# Shaping a minibinder against the ribosomal silencing factor RsfS

RsfS, the ribosomal silencing factor, is a bacterial protein that holds back translation by keeping the two ribosomal subunits apart. The version here comes from a Bacillota bacterium. The site in question spans one face of its β-sheet, the neighboring loops and a helical stretch near the C-terminus.

Target sequence: MENSAQRGAKVAARAADWRKAEDVLILKMPEIMADTEYFVICSAPTDVQVRAIVNSITGAMADEGFEILRHEGRGTTNWVLLDYGNVVVHVFLEEDRRYYDLERLWADAERIAWA

Starting minibinder, 63 residues: MKYDSESSFMLEMAAKLVKYFKEKKNDEAIKENIEKLLEGVMKEYEDSEEIVEEGEALLEELR

This is the structural model for those sequences.
């Protein structure tokens, strides 16, 4: 059964996809990440697109009643992090996604279907 | 004083990854990625002595 955290991750992923985010992924986080159950990771080729995707995600999550706890990367578009507690959303400029390679750090994490 | 209860998930994640790396000690490529993460966080929060000092301590612990 889908819990609230997984539902929130799917809301974020669908909002990102609606605004044409690239390579949208949901990862089920391992126990080392404690209270964080899911990462949502996506990217875009330009800073304008990153900002549009972030706005789409924050709007959709708020509409669904998810409270944002932290918004990191303020004033930059290279790596924006939206912390909703059990769900953490990462929106990267495409170049910086390859540089940080969070997917490699969490290569063993289960990928969750969201479409 | 400029602190306001603000914290960095990126730094918290990096600290957990450093701990995991030390316990398993099995992949130099993961070490490199953790270093990149820490350096990125320290650059993003360069105006915070607390975050920069913690980041530097974590880098030293990792190396």
């Amino acid at each position: 059964m889908e819990n609230s955290a997984q539902r929130g991750a799917k809301v974020a992923a669908r909002a990102a996809d609606w605004r044409k985010a690239e390579d949208v992924l949901i990862l089920k986080m391992p126990e080392i990440m404690a209270d964080t159950e899911y990462f949502v990771i996506c990217s875009a080729p330009t800073d304008v697109q990153v900002r549009a995707i972030v706005n789409s995600i924050t709007g959709a999550m708020a509409d669904e009643g998810f409270e944002i706890l932290r918004h990191e990367g303020r004033g930059t578009t290279n790596w924006v992090l939206l912390d909703y507690g059990n769900v953490v959303v990462h929106v990267f400029l495409e170049e910086d996604r390859r540089y940080y390679d969070l997917e490699r750090l969490w290569a063993d994490a289960e990928r969750i279907a969201w479409a | 004083m400029k602190y306001d209860s603000e914290s960095s998930f990126m730094l918290e994640m990096a600290a957990k990854l450093v701990k995991y790396f030390k316990e398993k000690k099995n992949d130099e490529a993961i070490k490199e990625n953790i270093e990149k993460l820490l350096e990125g966080v320290m650059k993003e929060y360069e105006d915070s002595e607390e975050i920069v000092e913690e980041g530097e301590a974590l880098l030293e612990e990792l190396r």

All structures and binding outcomes here come from a computer model, and none is measured.

The starting binder meets the site with an N-terminal loop and two helices. Helix 1 lies over the target's M33, F39, W79 and L81, helix 2 reaches the target's Y99 and L105, and the loop hydrogen-bonds to the target's R70 and E72. Every mutation is in the binder. Each variant is built on the running best and compared with it.

## The N-terminal loop and the two helices

Q: What does S8L do in the loop leading into helix 1?

A: Predicted affinity falls. The binder's S8 hydrogen-bonds to the target's E72, which leucine's side chain cannot do. A greasy group beside a carboxylate is a plausible cause, but the model cannot place this variant reliably, so its new contacts are unknown.

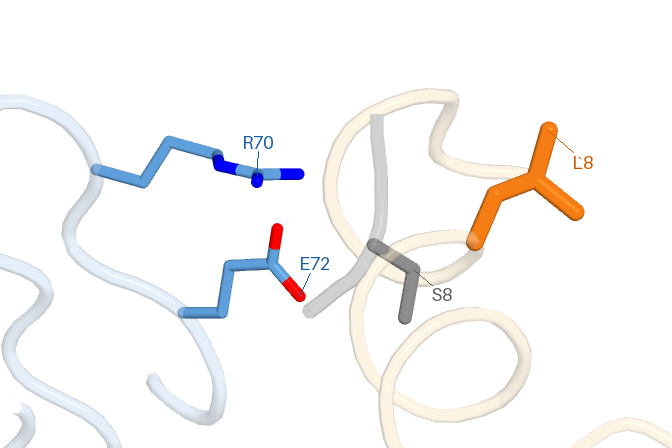
The binder's S8L near the target's R70 and E72, with the old side chain in gray, the new one in orange and target residues in blue. Here and below, any dashes link polar atoms that lie close in one sampled model; some don't hold up in repeat predictions, and the text doesn't count them.

Q: How does F9D+L37S, with one mutation in each helix, fare?

A: It is a poorer predicted binder. The binder's F9 sits among the target's M33, F39, R70, L81 and V88, while its L37 leans on the target's W79. Both become small and polar, which probably strips away hydrophobic contact. The variant's position on the target is uncertain, and the two effects cannot be separated.

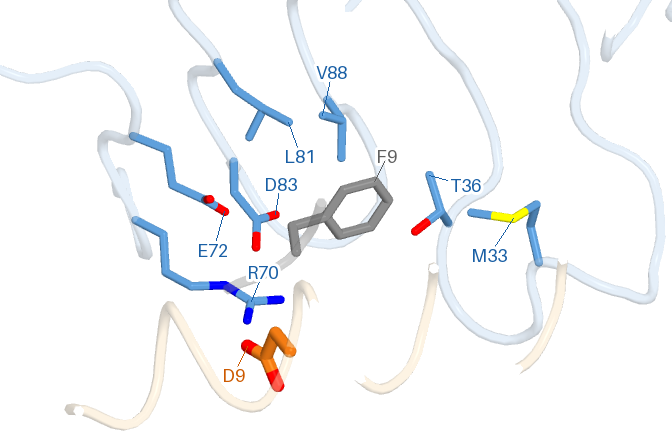
F9D, with the variant laid onto the earlier pose, among target residues including M33, R70, L81 and V88.

Q: What about S8K+E44L, in the loop and late in helix 2?

A: By the model, this variant is far less likely to bind. It replaces the serine that bonds to the target's E72 and a glutamate that only grazes the target's G73 and T76. Lysine might seem a natural partner for E72, but no dependable arrangement emerges to show such a pairing, or to say which mutation does the damage.

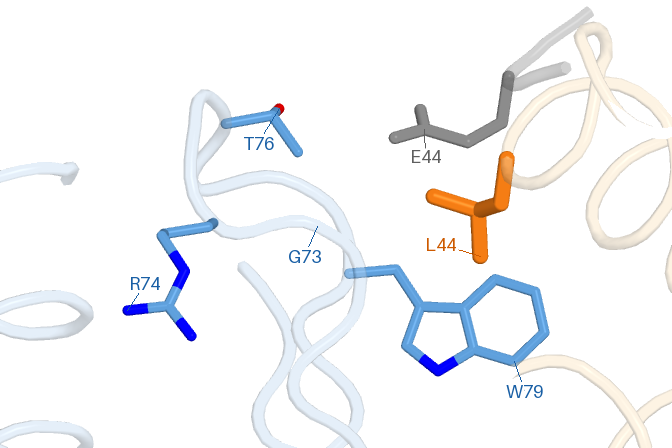
E44L near the target's G73, R74, T76 and W79.

Q: What happens with N33H in helix 2?

A: Predicted affinity drops. The binder's N33 hydrogen-bonds to the backbone of the target's Y100 and D101 and rests against its L105. Backbone partners demand precise geometry, which a bulkier ring may fail to supply. That remains a guess, since the model is unsure where this variant sits.

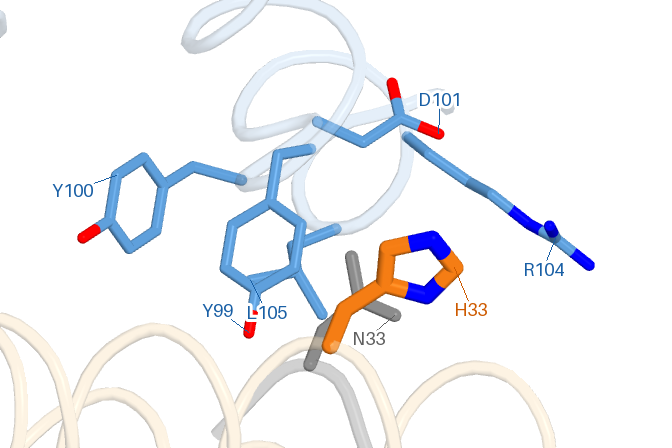
N33H beside the target's Y99, Y100, D101, R104 and L105.

## The start of helix 1

Q: What does F9Y change?

A: It gives a better predicted binder and becomes the running best. Tyrosine keeps the ring's contacts with the target's M33, F39, R70, L81 and V88, along with the backbone hydrogen bond to E72. It also forms a new hydrogen bond to the target's T36. The pocket appears to be hydrophobic with a polar rim, and tyrosine suits both parts.

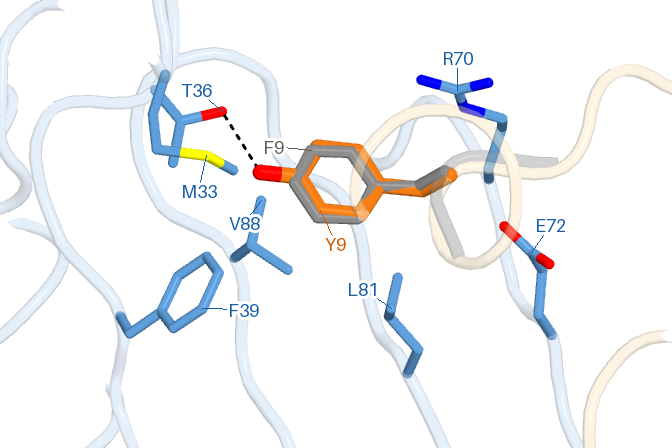
F9Y among the target's M33, T36, F39, R70, E72, L81 and V88.

## The far end of helix 2

Q: How does G40E+K43M compare?

A: The pair is less likely to bind, by the model. The binder's G40 only skims the target's T77 and Y100, and its K43 skims the target's T76. The new E40 lies against Y100 and hydrogen-bonds to it, while M43 finds no lasting partner. These contacts do not explain the decline, a reminder that an extra hydrogen bond guarantees nothing.

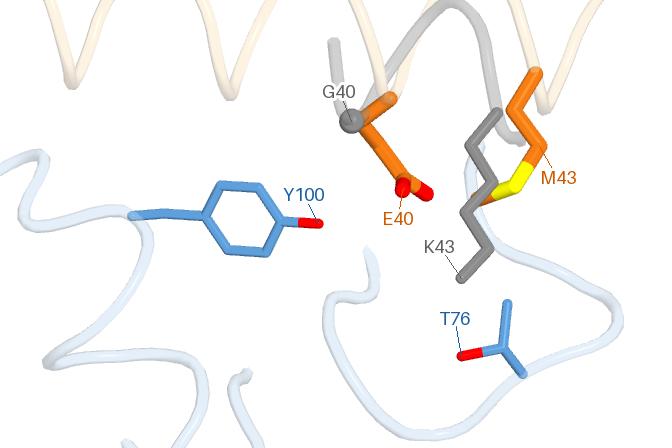
G40E+K43M near the target's T76 and Y100.

Q: And E44I?

A: Predicted affinity rises, and E44I joins F9Y in the running best. The glutamate merely brushes the target's G73 to T77, whereas isoleucine settles against the target's W79. The binder's V41 now reaches W79 too, though its I30 loses touch with the target's R104. Better hydrophobic cover for the tryptophan is the likely reason. The earlier leucine here came together with S8K, so it says little about this position alone.

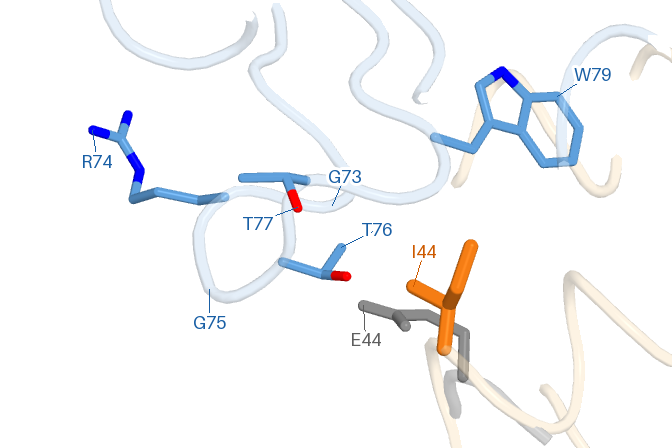
E44I beside the target's G73 to T77 and W79.

## Along helix 1

Q: What does E12F do?

A: Predicted affinity is about unchanged, so the running best stays. The binder gives up E12's salt bridge and S7's hydrogen bond, both to the target's R70. In return F12 lies against the target's M33, the binder's M13 reaches the target's H90 and L102, and the backbone of the binder's E6 bonds to R70. Gains and losses seem to cancel.

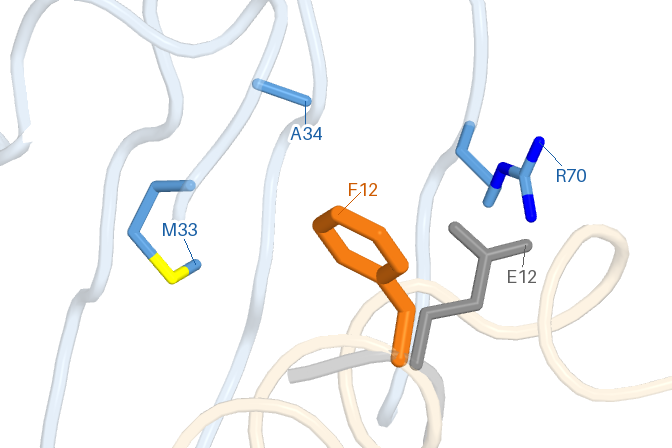
E12F near the target's M33, A34 and R70.

Q: How does L17P+K36Y fare?

A: It is a far poorer predicted binder. Locally little looks amiss: the binder's P17 touches the target's L105 and W106, where leucine touched W106, and Y36 meets the target's Y99 as lysine did. Farther off, the binder's Y9 loses packing with the target's M33 and T36, and its S7 lets go of the target's R70. Proline lacks the backbone NH that a helix needs, so a distorted helix 1 is a reasonable suspicion, though neither mutation is tested alone.

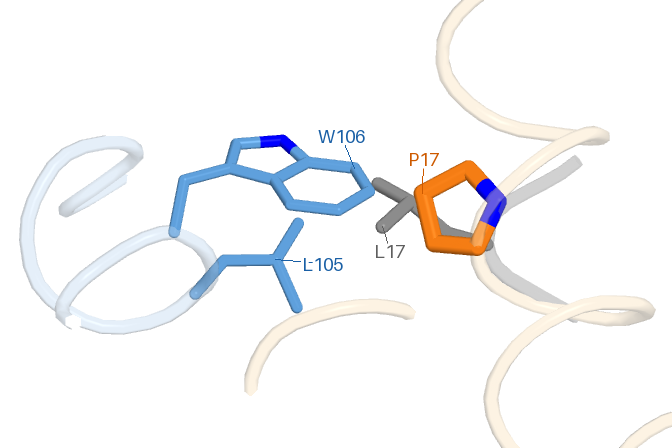
L17P next to the target's L105 and W106.

Q: What comes of Y9K?

A: Predicted affinity falls. Lysine still hydrogen-bonds to the target's T36 and runs along L81, D83 and V88, but it lacks the ring's contacts with M33 and F39. It also brings a positive charge close to the target's R70. The bond to T36 is apparently not enough without an aromatic ring filling the pocket.

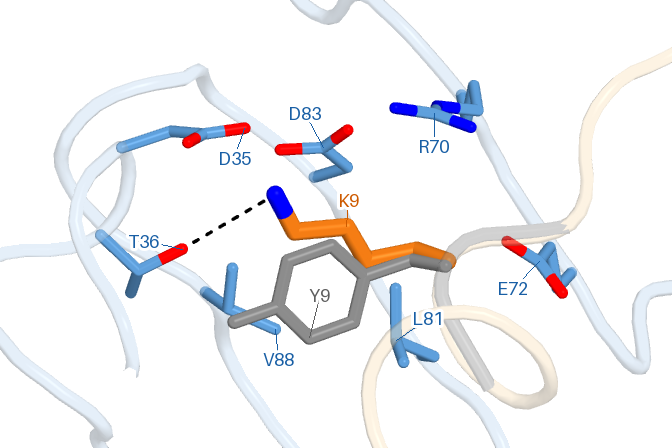
Y9K among target residues including T36, R70, L81, D83 and V88.

## The middle of helix 2

Q: What is the effect of L37F?

A: The model rates it far less likely to bind. Phenylalanine keeps leucine's contact with the target's W79 and adds L102, while the binder's S7 loses its bond to the target's R70. That hardly accounts for so large a drop. The rigid ring may be too bulky for the space between the two proteins.

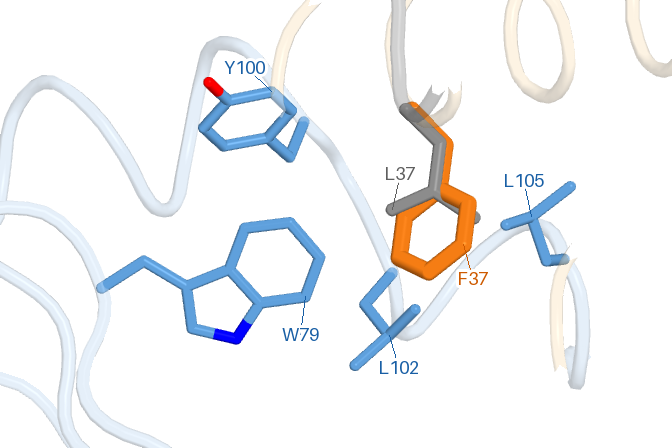
L37F among the target's W79, Y100, L102 and L105.

Q: And L37M at the same position?

A: This is about as good a predicted binder as the running best, and it is not kept. Methionine lies against the target's W79, as leucine does. The binder's V41 loses W79, while its M10 and N33 gain hydrogen bonds involving the target's E72 and D101, respectively. A flexible chain of roughly leucine's size seems tolerable in this setting.

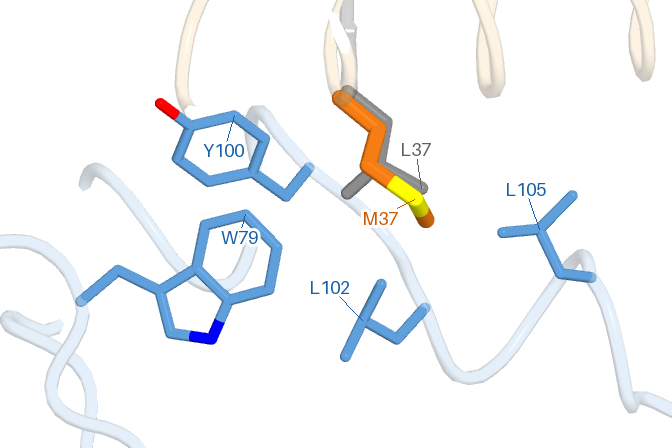
L37M with the target's W79, Y100, L102 and L105.

Q: What does S8N+N33S do?

A: Predicted affinity goes down. The binder's N8 preserves the hydrogen bond to the target's E72. Its S33 still touches the target's L105 but no longer bonds to the backbone of Y100, probably because serine is too short. The binder's Y45 also switches from the target's E72 to the backbone of G73. The lost Y100 bond fits the result with N33H, but S8N could contribute too.

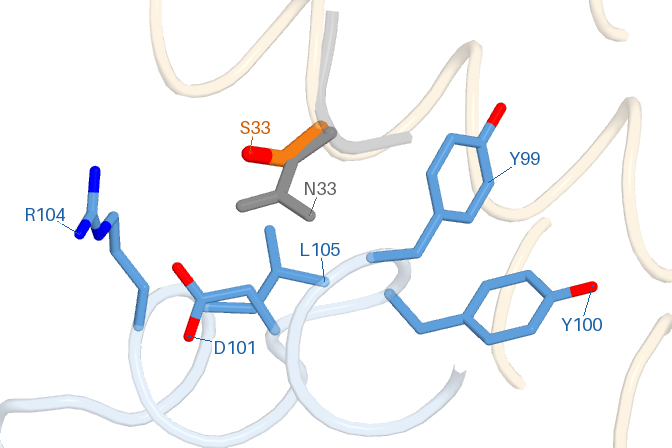
N33S near the target's Y99, Y100, D101, R104 and L105.

## The N-terminus and helix 1

Q: Does Y3F matter?

A: Predicted affinity holds about level, and the mutation is left behind. Neither ring at this loop position makes lasting contact with the target, so the hydroxyl has no evident job at the interface. The binder's K16 slips off the target's M33 at no clear cost.

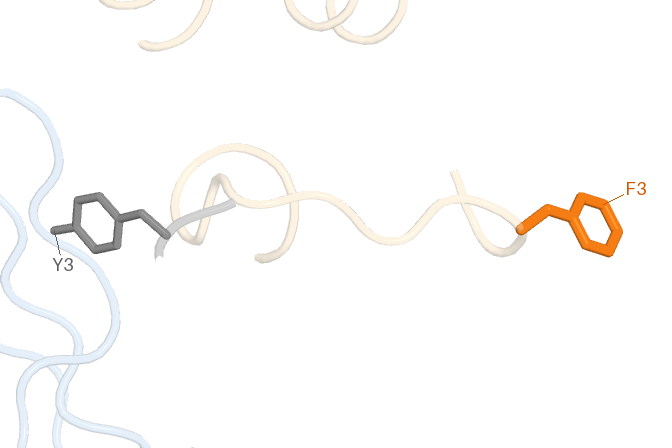
Y3F, with the old binder laid onto the new pose and no target residue close enough to draw.

Q: How does E12F+Y20K fare?

A: It is a better predicted binder, and both mutations enter the running best. F12 again trades the salt bridge with the target's R70 for contact with M33, and the binder's M13 again reaches the target's H90 and L102. Where Y20 rested on the target's I32, K20 hydrogen-bonds to the backbone of the target's L105, and the binder's K16 takes up I32.

Since E12F alone changes little in the same background, Y20K appears to tip the balance, perhaps because a long, charged side chain suits an exposed backbone carbonyl. Whether it needs F12 to do so is untested.

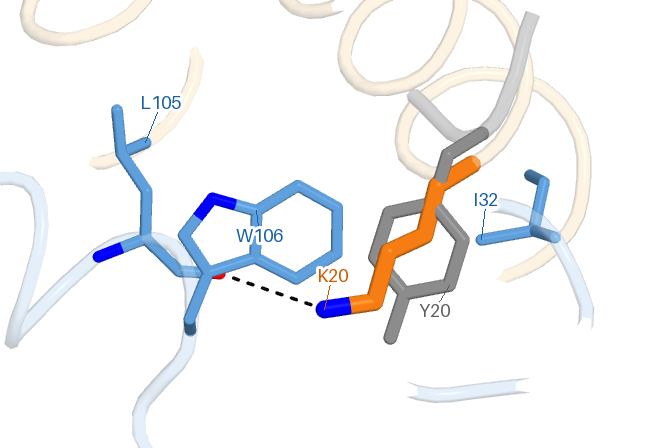
Y20K near the target's I32, L105 and W106.

Q: What about D4S in the N-terminal loop?

A: By the model, it is about equally likely to bind, so D4 stays. Neither aspartate nor serine engages the target steadily. The binder's Y9 picks up contact with the target's R70, to no clear benefit.

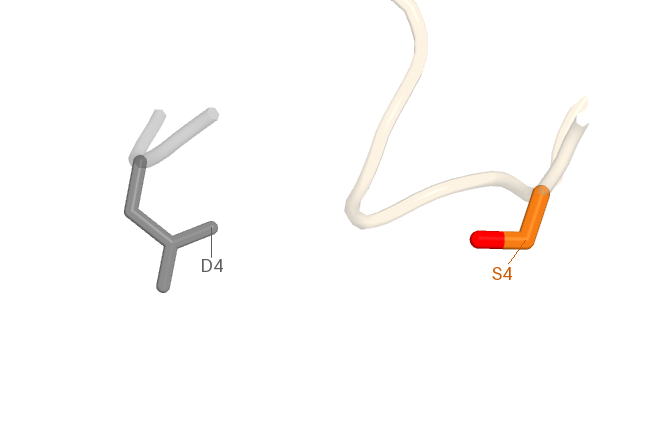
D4S, with the old binder laid onto the new pose and no target residue within drawing range.

## Helix 2 beside the target's helical stretch

Q: What happens with L37Q?

A: Predicted affinity falls. In the current running best, the binder's L37 nestles among the target's W79, Y100 and L102. Glutamine retains only W79, and the binder's V41 loses that tryptophan, though its M13 gains the target's W106. A polar amide is probably a poor match for this hydrophobic nook.

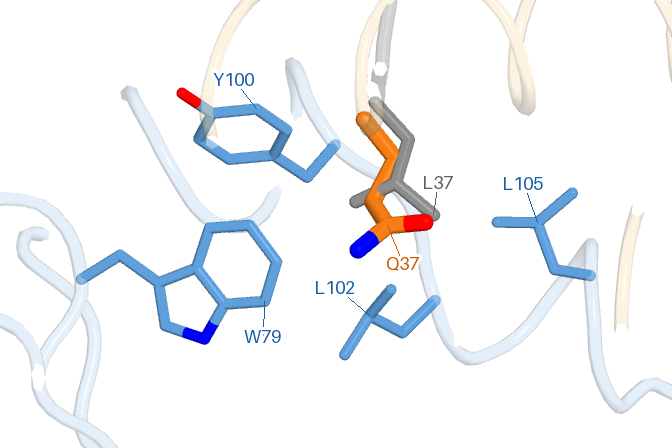
L37Q among the target's W79, Y100, L102 and L105.

Q: How does L37M do on this running best?

A: This time it is a poorer predicted binder. Methionine touches the target's W79 but misses Y100 and L102. In the earlier comparison leucine itself touched only W79, so there may have been less to lose. The same mutation can fare differently once other parts of the binder change.

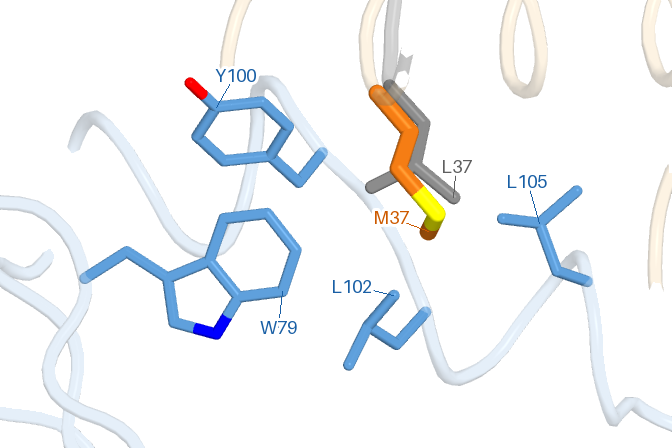
L37M in the updated binder, beside the target's W79, Y100, L102 and L105.

Q: What does K36R do?

A: Predicted affinity barely moves, and the lysine stays. Arginine lies along the target's Y99, as lysine does, and adds a hydrogen bond to its backbone. That bond may gain little over bonding to water.

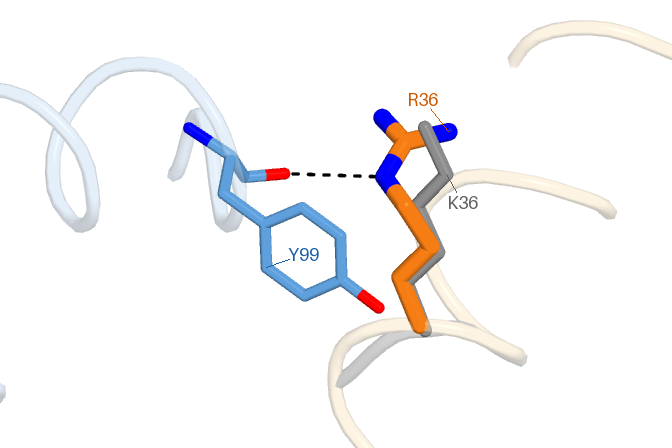
K36R against the target's Y99.

## What RsfS wants from a binder

The best design overall carries F9Y+E12F+Y20K+E44I. It is a far better predicted binder than the starting design, and the model is confident in its interface.

Final sequence: MKYDSESSYMLFMAAKLVKKFKEKKNDEAIKENIEKLLEGVMKIYEDSEEIVEEGEALLEELR

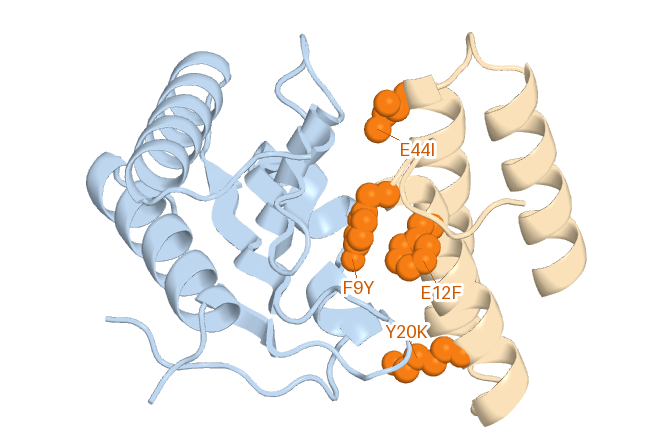
The final complex, with the target in pale blue, the binder in pale orange and side chains that differ from the start as orange spheres.

The predictions favor a hydrophobic center with well-placed hydrogen bonds around it. At binder position 9 they favor tyrosine, with its ring among the target's M33, F39, L81 and V88 and its hydroxyl at T36. At position 37 they favor leucine, fitted between the target's W79, Y100 and L102. The binder's M10, M13, L17 and V41 complete the hydrophobic surface, although only L17 is varied, and never alone. Isoleucine is preferred to glutamate at 44, even though its own contact with W79 is not a steady feature of the final model.

Around the edge, the predictions favor the binder's S8 for the target's E72, its N33 for the backbone of Y100, and its K20, tested only with F12, for the backbone of L105. Position 12 can do without its salt bridge, 36 accepts lysine or arginine, and the mutations tried at 3 and 4 make little difference.

They argue against a charged residue at 9, an aromatic or polar one at 37, leucine at 8, histidine at 33 and, probably, proline within helix 1. Extra contacts alone are a weak guide: what the model seems to reward is a side chain whose size and chemistry both match its patch of the target.